Q: The target is a bacterial cyclophilin-like domain-containing protein, or possibly one domain of it: MAKSLKLIINDEHFTALLNDNRTVEDLLKMLPMELTLRRYAQHEYYSSLPKKPSIKSVPMTSDAYAGGLYYYDGWSAFTVLFDDAQIAPYEVVHLGDVNEEIISTLAASGDTVKVILEALDI

The starting minibinder is: SEERARAWAIAEGQHEQLRDLFFKNPENAQNPKLLKLLKFHQRVGGDHDATLEEFEELIAAHEAVMAEL

Where do they meet?

A: The site spans target strands carrying Arg38, Tyr40, Glu44, Tyr46, Ser48 and Tyr72, and loops carrying Leu49 to Lys52, Asp73 to Ser76 and Ile87 to Tyr90. The binder faces it mainly with helices 1 and 3. All structures and binding effects here are computed, not measured. Each trial alters the template, meaning the best design so far.

Q: What do Ala11Ser and Asp20Phe do together?

A: In helix 1, Ala11 rests on target Trp75 and Asp20 hydrogen-bonds to target Tyr40. Predicted binding is reduced. The model cannot place this variant reliably, so contacts offer no explanation, and neither swap can be singled out.

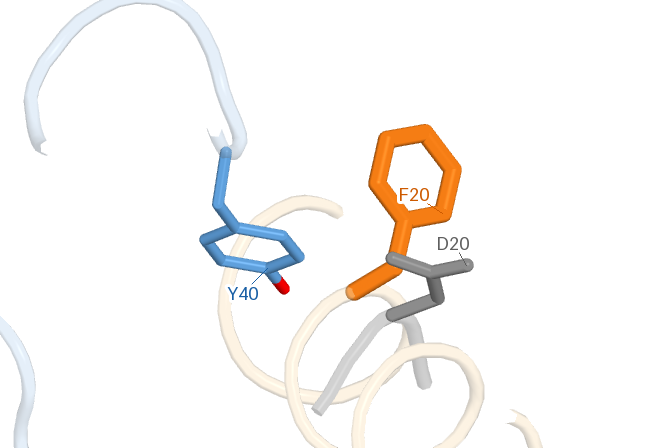
Asp20Phe beside target Tyr40, with the old side chain gray, the new one orange and the target blue. Here and below, any dashes link polar atoms that lie close in one sampled model; only those that persist from model to model count as bonds in the text.

Q: And Ala29Lys?

A: Ala29, in helix 2, touches target Pro89. Predicted binding is essentially unchanged. Lysine keeps that contact, reaches target Ala88 and hydrogen-bonds to its backbone, perhaps gaining too little to pay for restraining a flexible side chain.

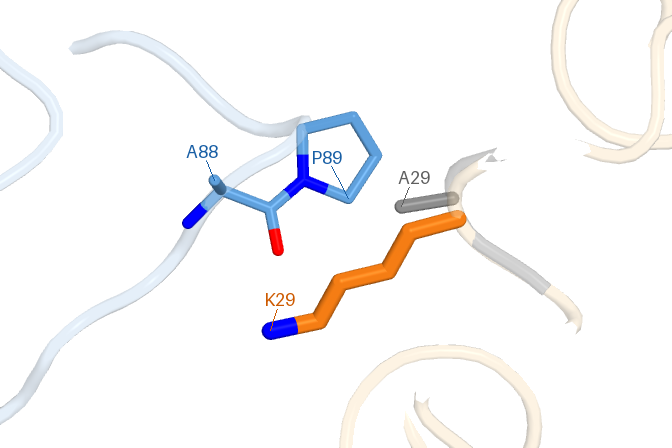
Ala29Lys with target Ala88 and Pro89.

Q: What about Glu68Ala?

A: Glu68, in helix 4, has no lasting contact with the target. Computed binding holds level. Alanine has none either, so the position probably lies outside the interface.

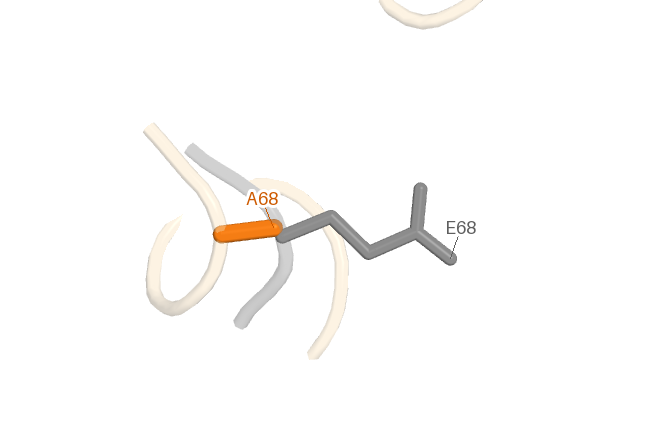
Glu68Ala, with no target residue near enough to draw.

Q: How does Ala29Tyr fare?

A: It replaces the alanine on target Pro89, and predicted binding stays about the same. Tyrosine touches that same proline, suggesting that extra bulk finds little more to grip.

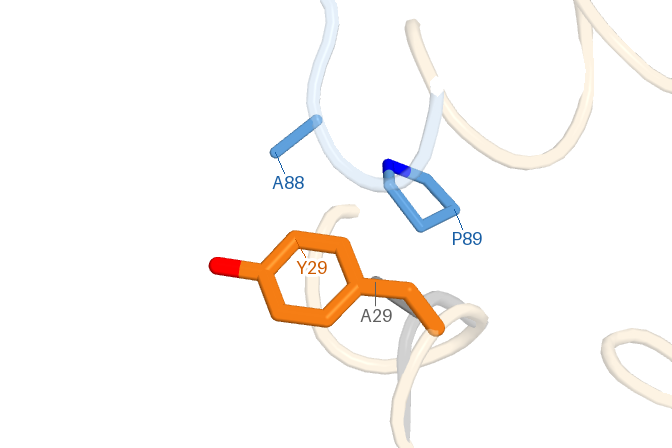
Ala29Tyr near target Ala88 and Pro89.

Q: And Trp8Met?

A: Trp8, in helix 1, lies against target Trp75. Computed binding hardly moves. Methionine only grazes that residue, so the contact between the rings seems dispensable.

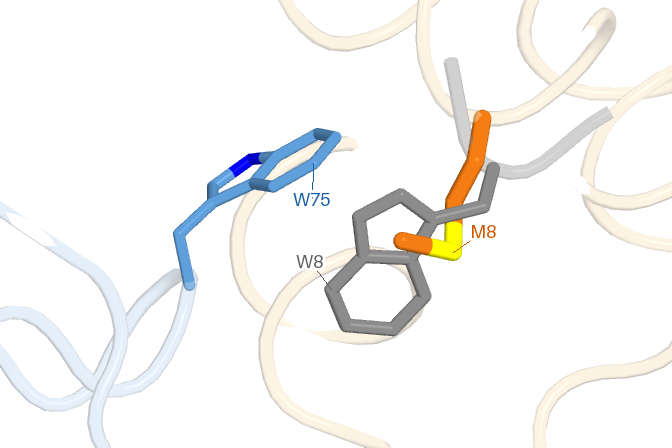
Trp8Met beside target Trp75.

Q: What happens with Arg19Leu plus Gln42Lys?

A: Arg19, in helix 1, forms a salt bridge with target Glu44 and lies against Tyr40 and Tyr90. Binder Gln42, in helix 3, touches target Gly74. The pair leaves predicted binding about unchanged. Leucine keeps both tyrosines but loses the bridge, while lysine touches target Tyr72 and Gly74 and makes a backbone hydrogen bond with Lys52. Gains and losses may cancel.

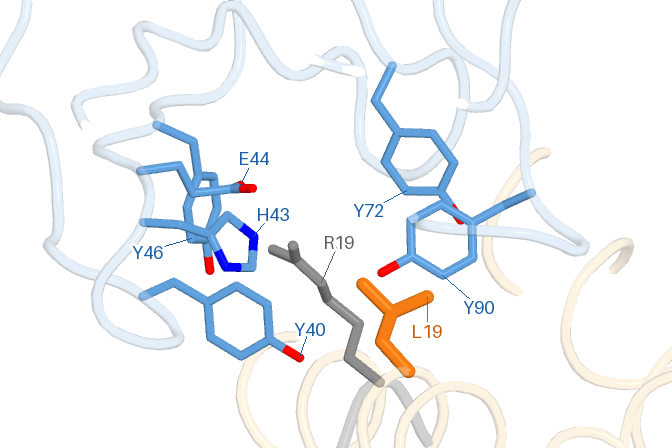
Arg19Leu among target Tyr40, Glu44, Tyr72 and Tyr90.

Q: And Arg19Ala alone?

A: This also replaces the arginine paired with target Glu44. There is no clear change in computed binding. Alanine still meets target Tyr40 and Tyr90, which suggests the salt bridge adds little, as is common when water competes for the charges.

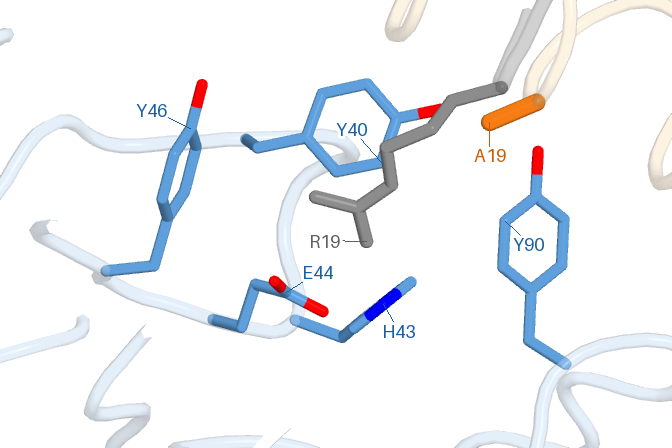
Arg19Ala with target Tyr40, Glu44 and Tyr90.

Q: What does Trp8Arg do?

A: It replaces the ring resting on target Trp75. Predicted binding is improved, and this becomes the template. Arginine still lies against target Trp75 and adds a hydrogen bond to Ser48, while binder His41 gains a backbone hydrogen bond with that tryptophan. Arginine's long stem and polar tip probably suit an aromatic ring with a hydroxyl nearby.

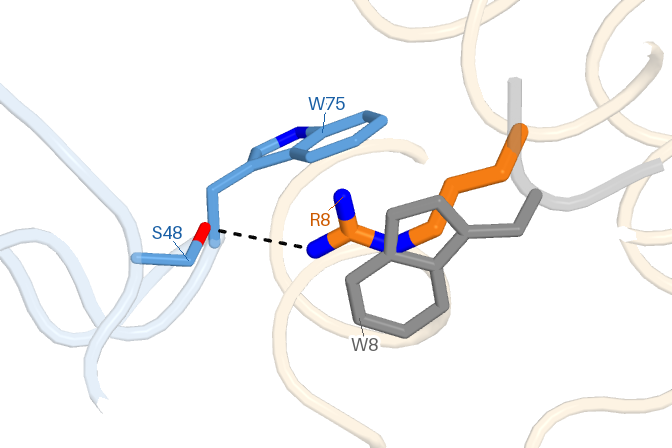
Trp8Arg with target Ser48 and Trp75.

Q: How about Glu16Gly?

A: Glu16, in helix 1, pairs with target Arg38, touches Tyr40 and hydrogen-bonds to Tyr46. Computed binding goes down. Glycine merely brushes target Tyr40. The lost contacts are the likely cause, and glycine may also loosen the helix.

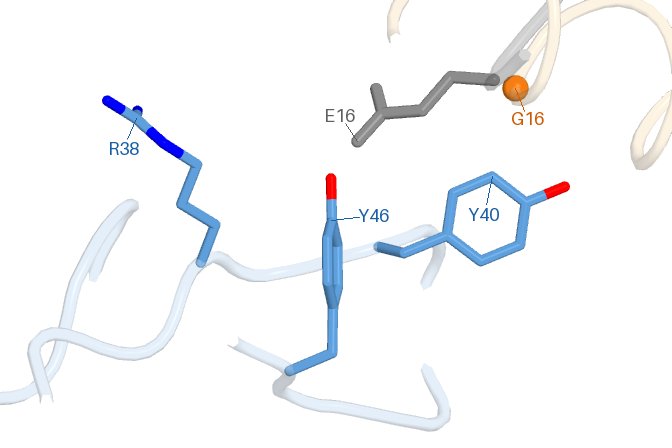
Glu16Gly facing target Arg38, Tyr40 and Tyr46.

Q: And Arg8Lys with Leu38Phe?

A: Arg8 engages target Ser48 and Trp75, and binder Leu38, in helix 3, touches target Tyr90. Together the swaps reduce predicted binding. Lysine stays on the tryptophan without bonding to the serine, and phenylalanine covers target Pro89 and Tyr90. The missing bond, the bulkier ring or both could be responsible.

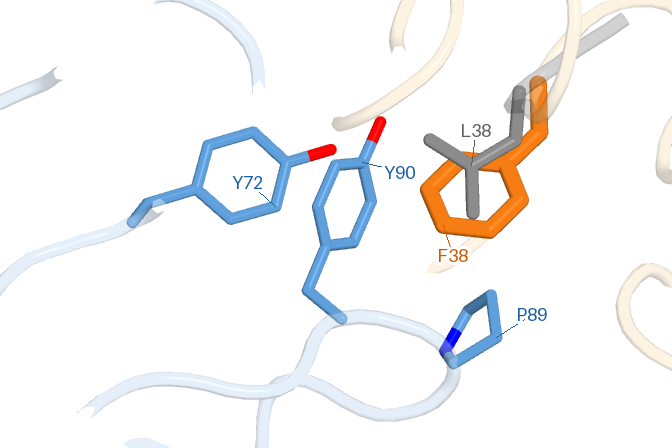
Leu38Phe near target Tyr72, Pro89 and Tyr90.

Q: What comes of Gly46Tyr?

A: Binder Gly46, in helix 3, makes a backbone hydrogen bond with target Lys52. Computed binding goes down sharply. The new tyrosine touches target Lys52 and Asp73 and bonds backbone to backbone with Gly74, but the binder loses its hydrogen bonds to target Ser48 and Tyr90. A large ring here probably shifts the whole fit.

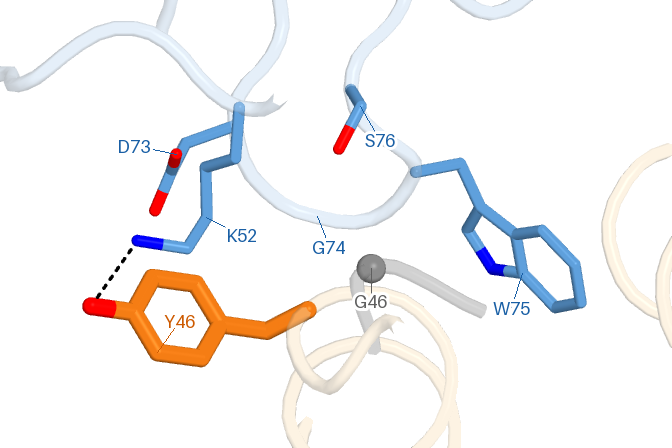
Gly46Tyr beside target Lys52 and Asp73 to Ser76.

Q: What about Glu12Ala plus His48Tyr?

A: Glu12, in helix 1, pairs with target Arg38 and touches Trp75. His48, in a binder loop, hydrogen-bonds to the backbone of target Leu49 and Pro50 and touches Lys51 and Lys52. Predicted binding is about unchanged. Alanine loses the salt bridge, while tyrosine still bonds to that loop's backbone and also reaches target Ser76. The swaps may offset each other, or both may matter little.

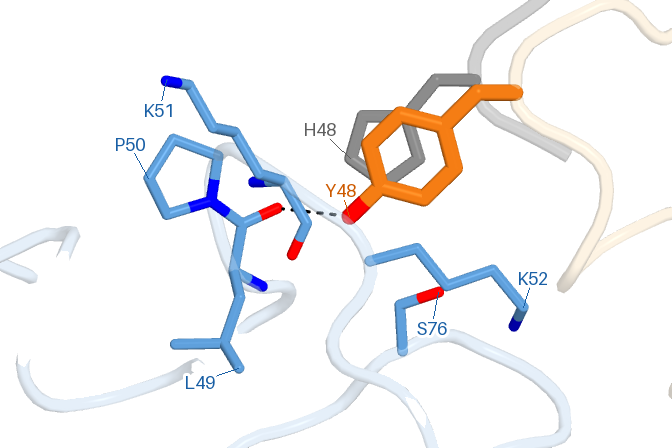
His48Tyr along target Leu49 to Lys52 and Ser76.

Q: And Arg8Thr with Asp20Ser?

A: Arg8 meets target Ser48 and Trp75, and binder Asp20 hydrogen-bonds to target Tyr40. In this trial computed binding goes down. Serine preserves the bonding to the tyrosine, whereas threonine keeps only the tryptophan contact. Losing target Ser48 is a plausible cause, though the pairing leaves that unproven.

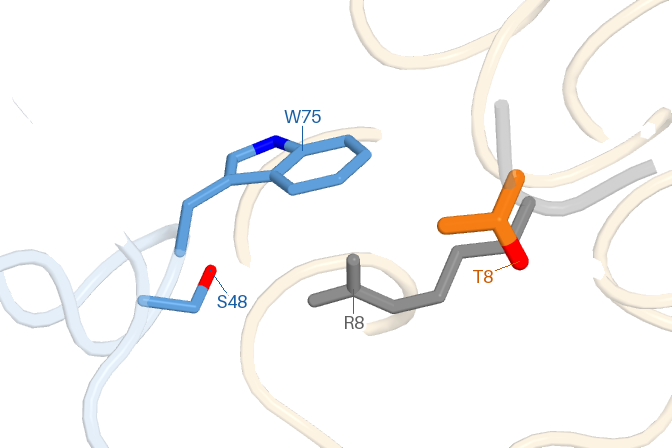
Arg8Thr with target Ser48 and Trp75.

Q: How does Ala11Leu fare?

A: Ala11 sits against target Trp75. Predicted binding is reduced. Leucine still touches that ring, but binder Ala29, His41 and Gln42 lose contacts with target Pro89, Trp75 and Tyr72, respectively. The larger side chain may wedge the surfaces apart.

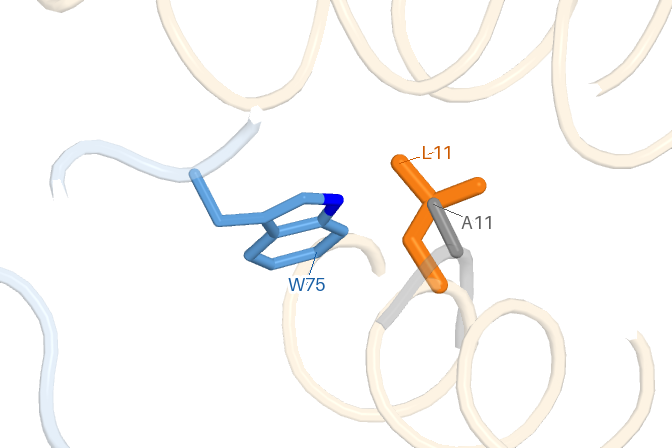
Ala11Leu against target Trp75.

Q: What does Phe23Met do?

A: Phe23, in helix 1, touches target Ala41 and His43 in the starting design but has no stable partner in the template. Computed binding goes up, and the swap joins Arg8 in a new template. Methionine settles on target Tyr40, perhaps because a flexible chain can reach where a rigid ring cannot.

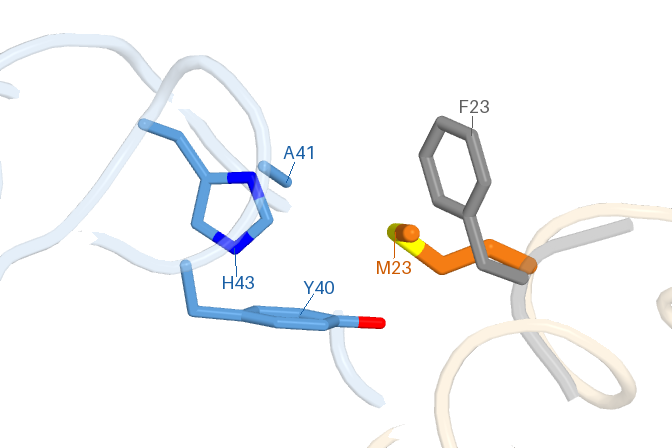
Phe23Met near target Tyr40, Ala41 and His43.

Q: And Leu38Met with His48Leu?

A: Leu38 now touches target Pro89 and Tyr90. Binder His48 bonds to the backbone of target Leu49 and Pro50 and touches Lys51. With this pair predicted binding is improved, and both swaps enter the template. Methionine keeps the same partners, while the new leucine gives up the hydrogen bonds and lies against target Lys51 and Lys52. A better nonpolar fit, perhaps along the lysine stems, may explain it, but neither swap can take sole credit.

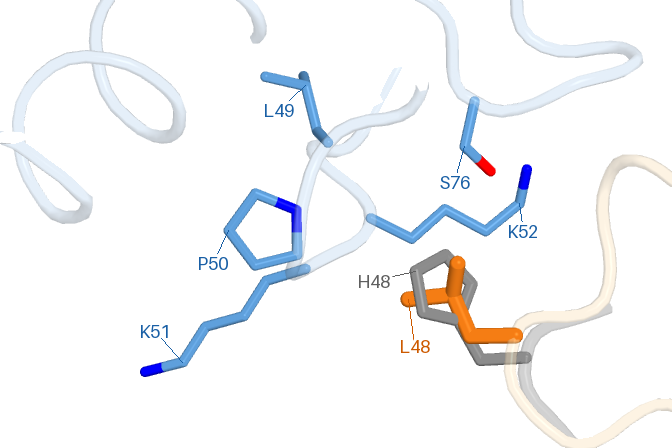
His48Leu along target Leu49 to Lys52 and Ser76.

Q: What about His15Phe?

A: His15, in helix 1, touches target Tyr72 and Trp75. Computed binding stays about level, so the template keeps histidine. Phenylalanine additionally reaches target Tyr46 and Tyr90, while binder Met23 loses target His43. The contacts do not show why the wider packing brings no gain.

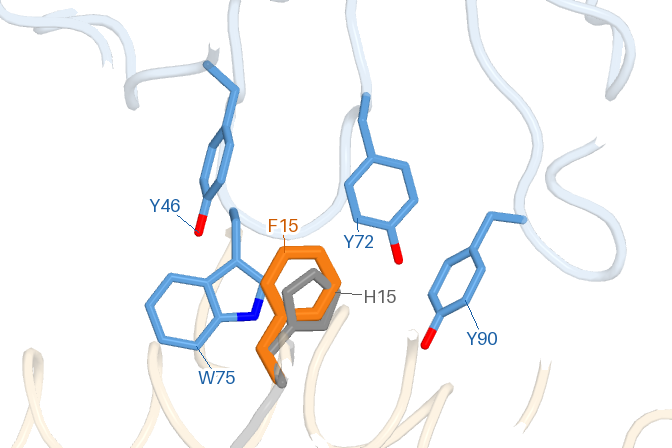
His15Phe among target Tyr46, Tyr72, Trp75 and Tyr90.

Q: Which design comes out best overall?

A: The one carrying Trp8Arg, Phe23Met, Leu38Met and His48Leu. Its predicted binding is greatly improved over the start, and its interface is modelled with confidence. Its sequence is: SEERARARAIAEGQHEQLRDLFMKNPENAQNPKLLKLMKFHQRVGGDLDATLEEFEELIAAHEAVMAEL

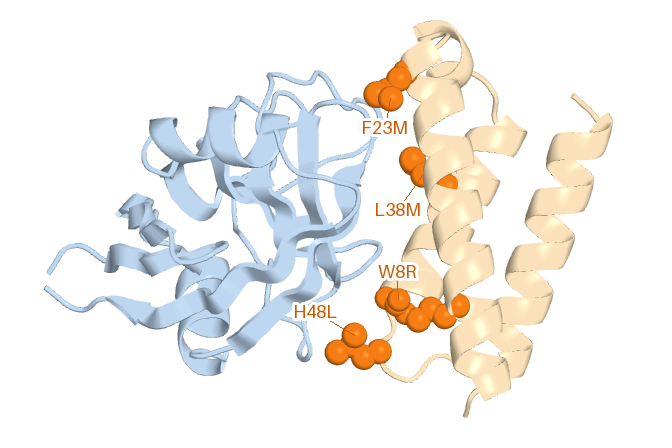
The final complex, with the target pale blue, the binder pale orange and the side chains that differ from the start as orange spheres.

Q: So what does this target want from a binder?

A: The predictions favor a helix laid across the target's aromatic residues and secured by selected polar contacts. On the binder, that means arginine at 8 to span target Trp75 and Ser48, a small alanine at 11 against that tryptophan, and glutamate at 16 facing target Arg38 and Tyr46. They also favor flexible methionine at binder position 23 on target Tyr40, glycine at binder position 46 beside the target's loops and, as a pair, nonpolar Met38 and Leu48. Binder Asp20 bonds to target Tyr40, though no trial tests it alone. Binder positions 15, 19, 29 and 68 tolerate the swaps tried, as does 12 within a pair.

The predictions disfavor bulk at binder position 11 and especially 46, glycine at 16 and, less certainly, lysine or threonine at 8. Added contacts alone do not ensure better computed binding, particularly when they displace existing ones.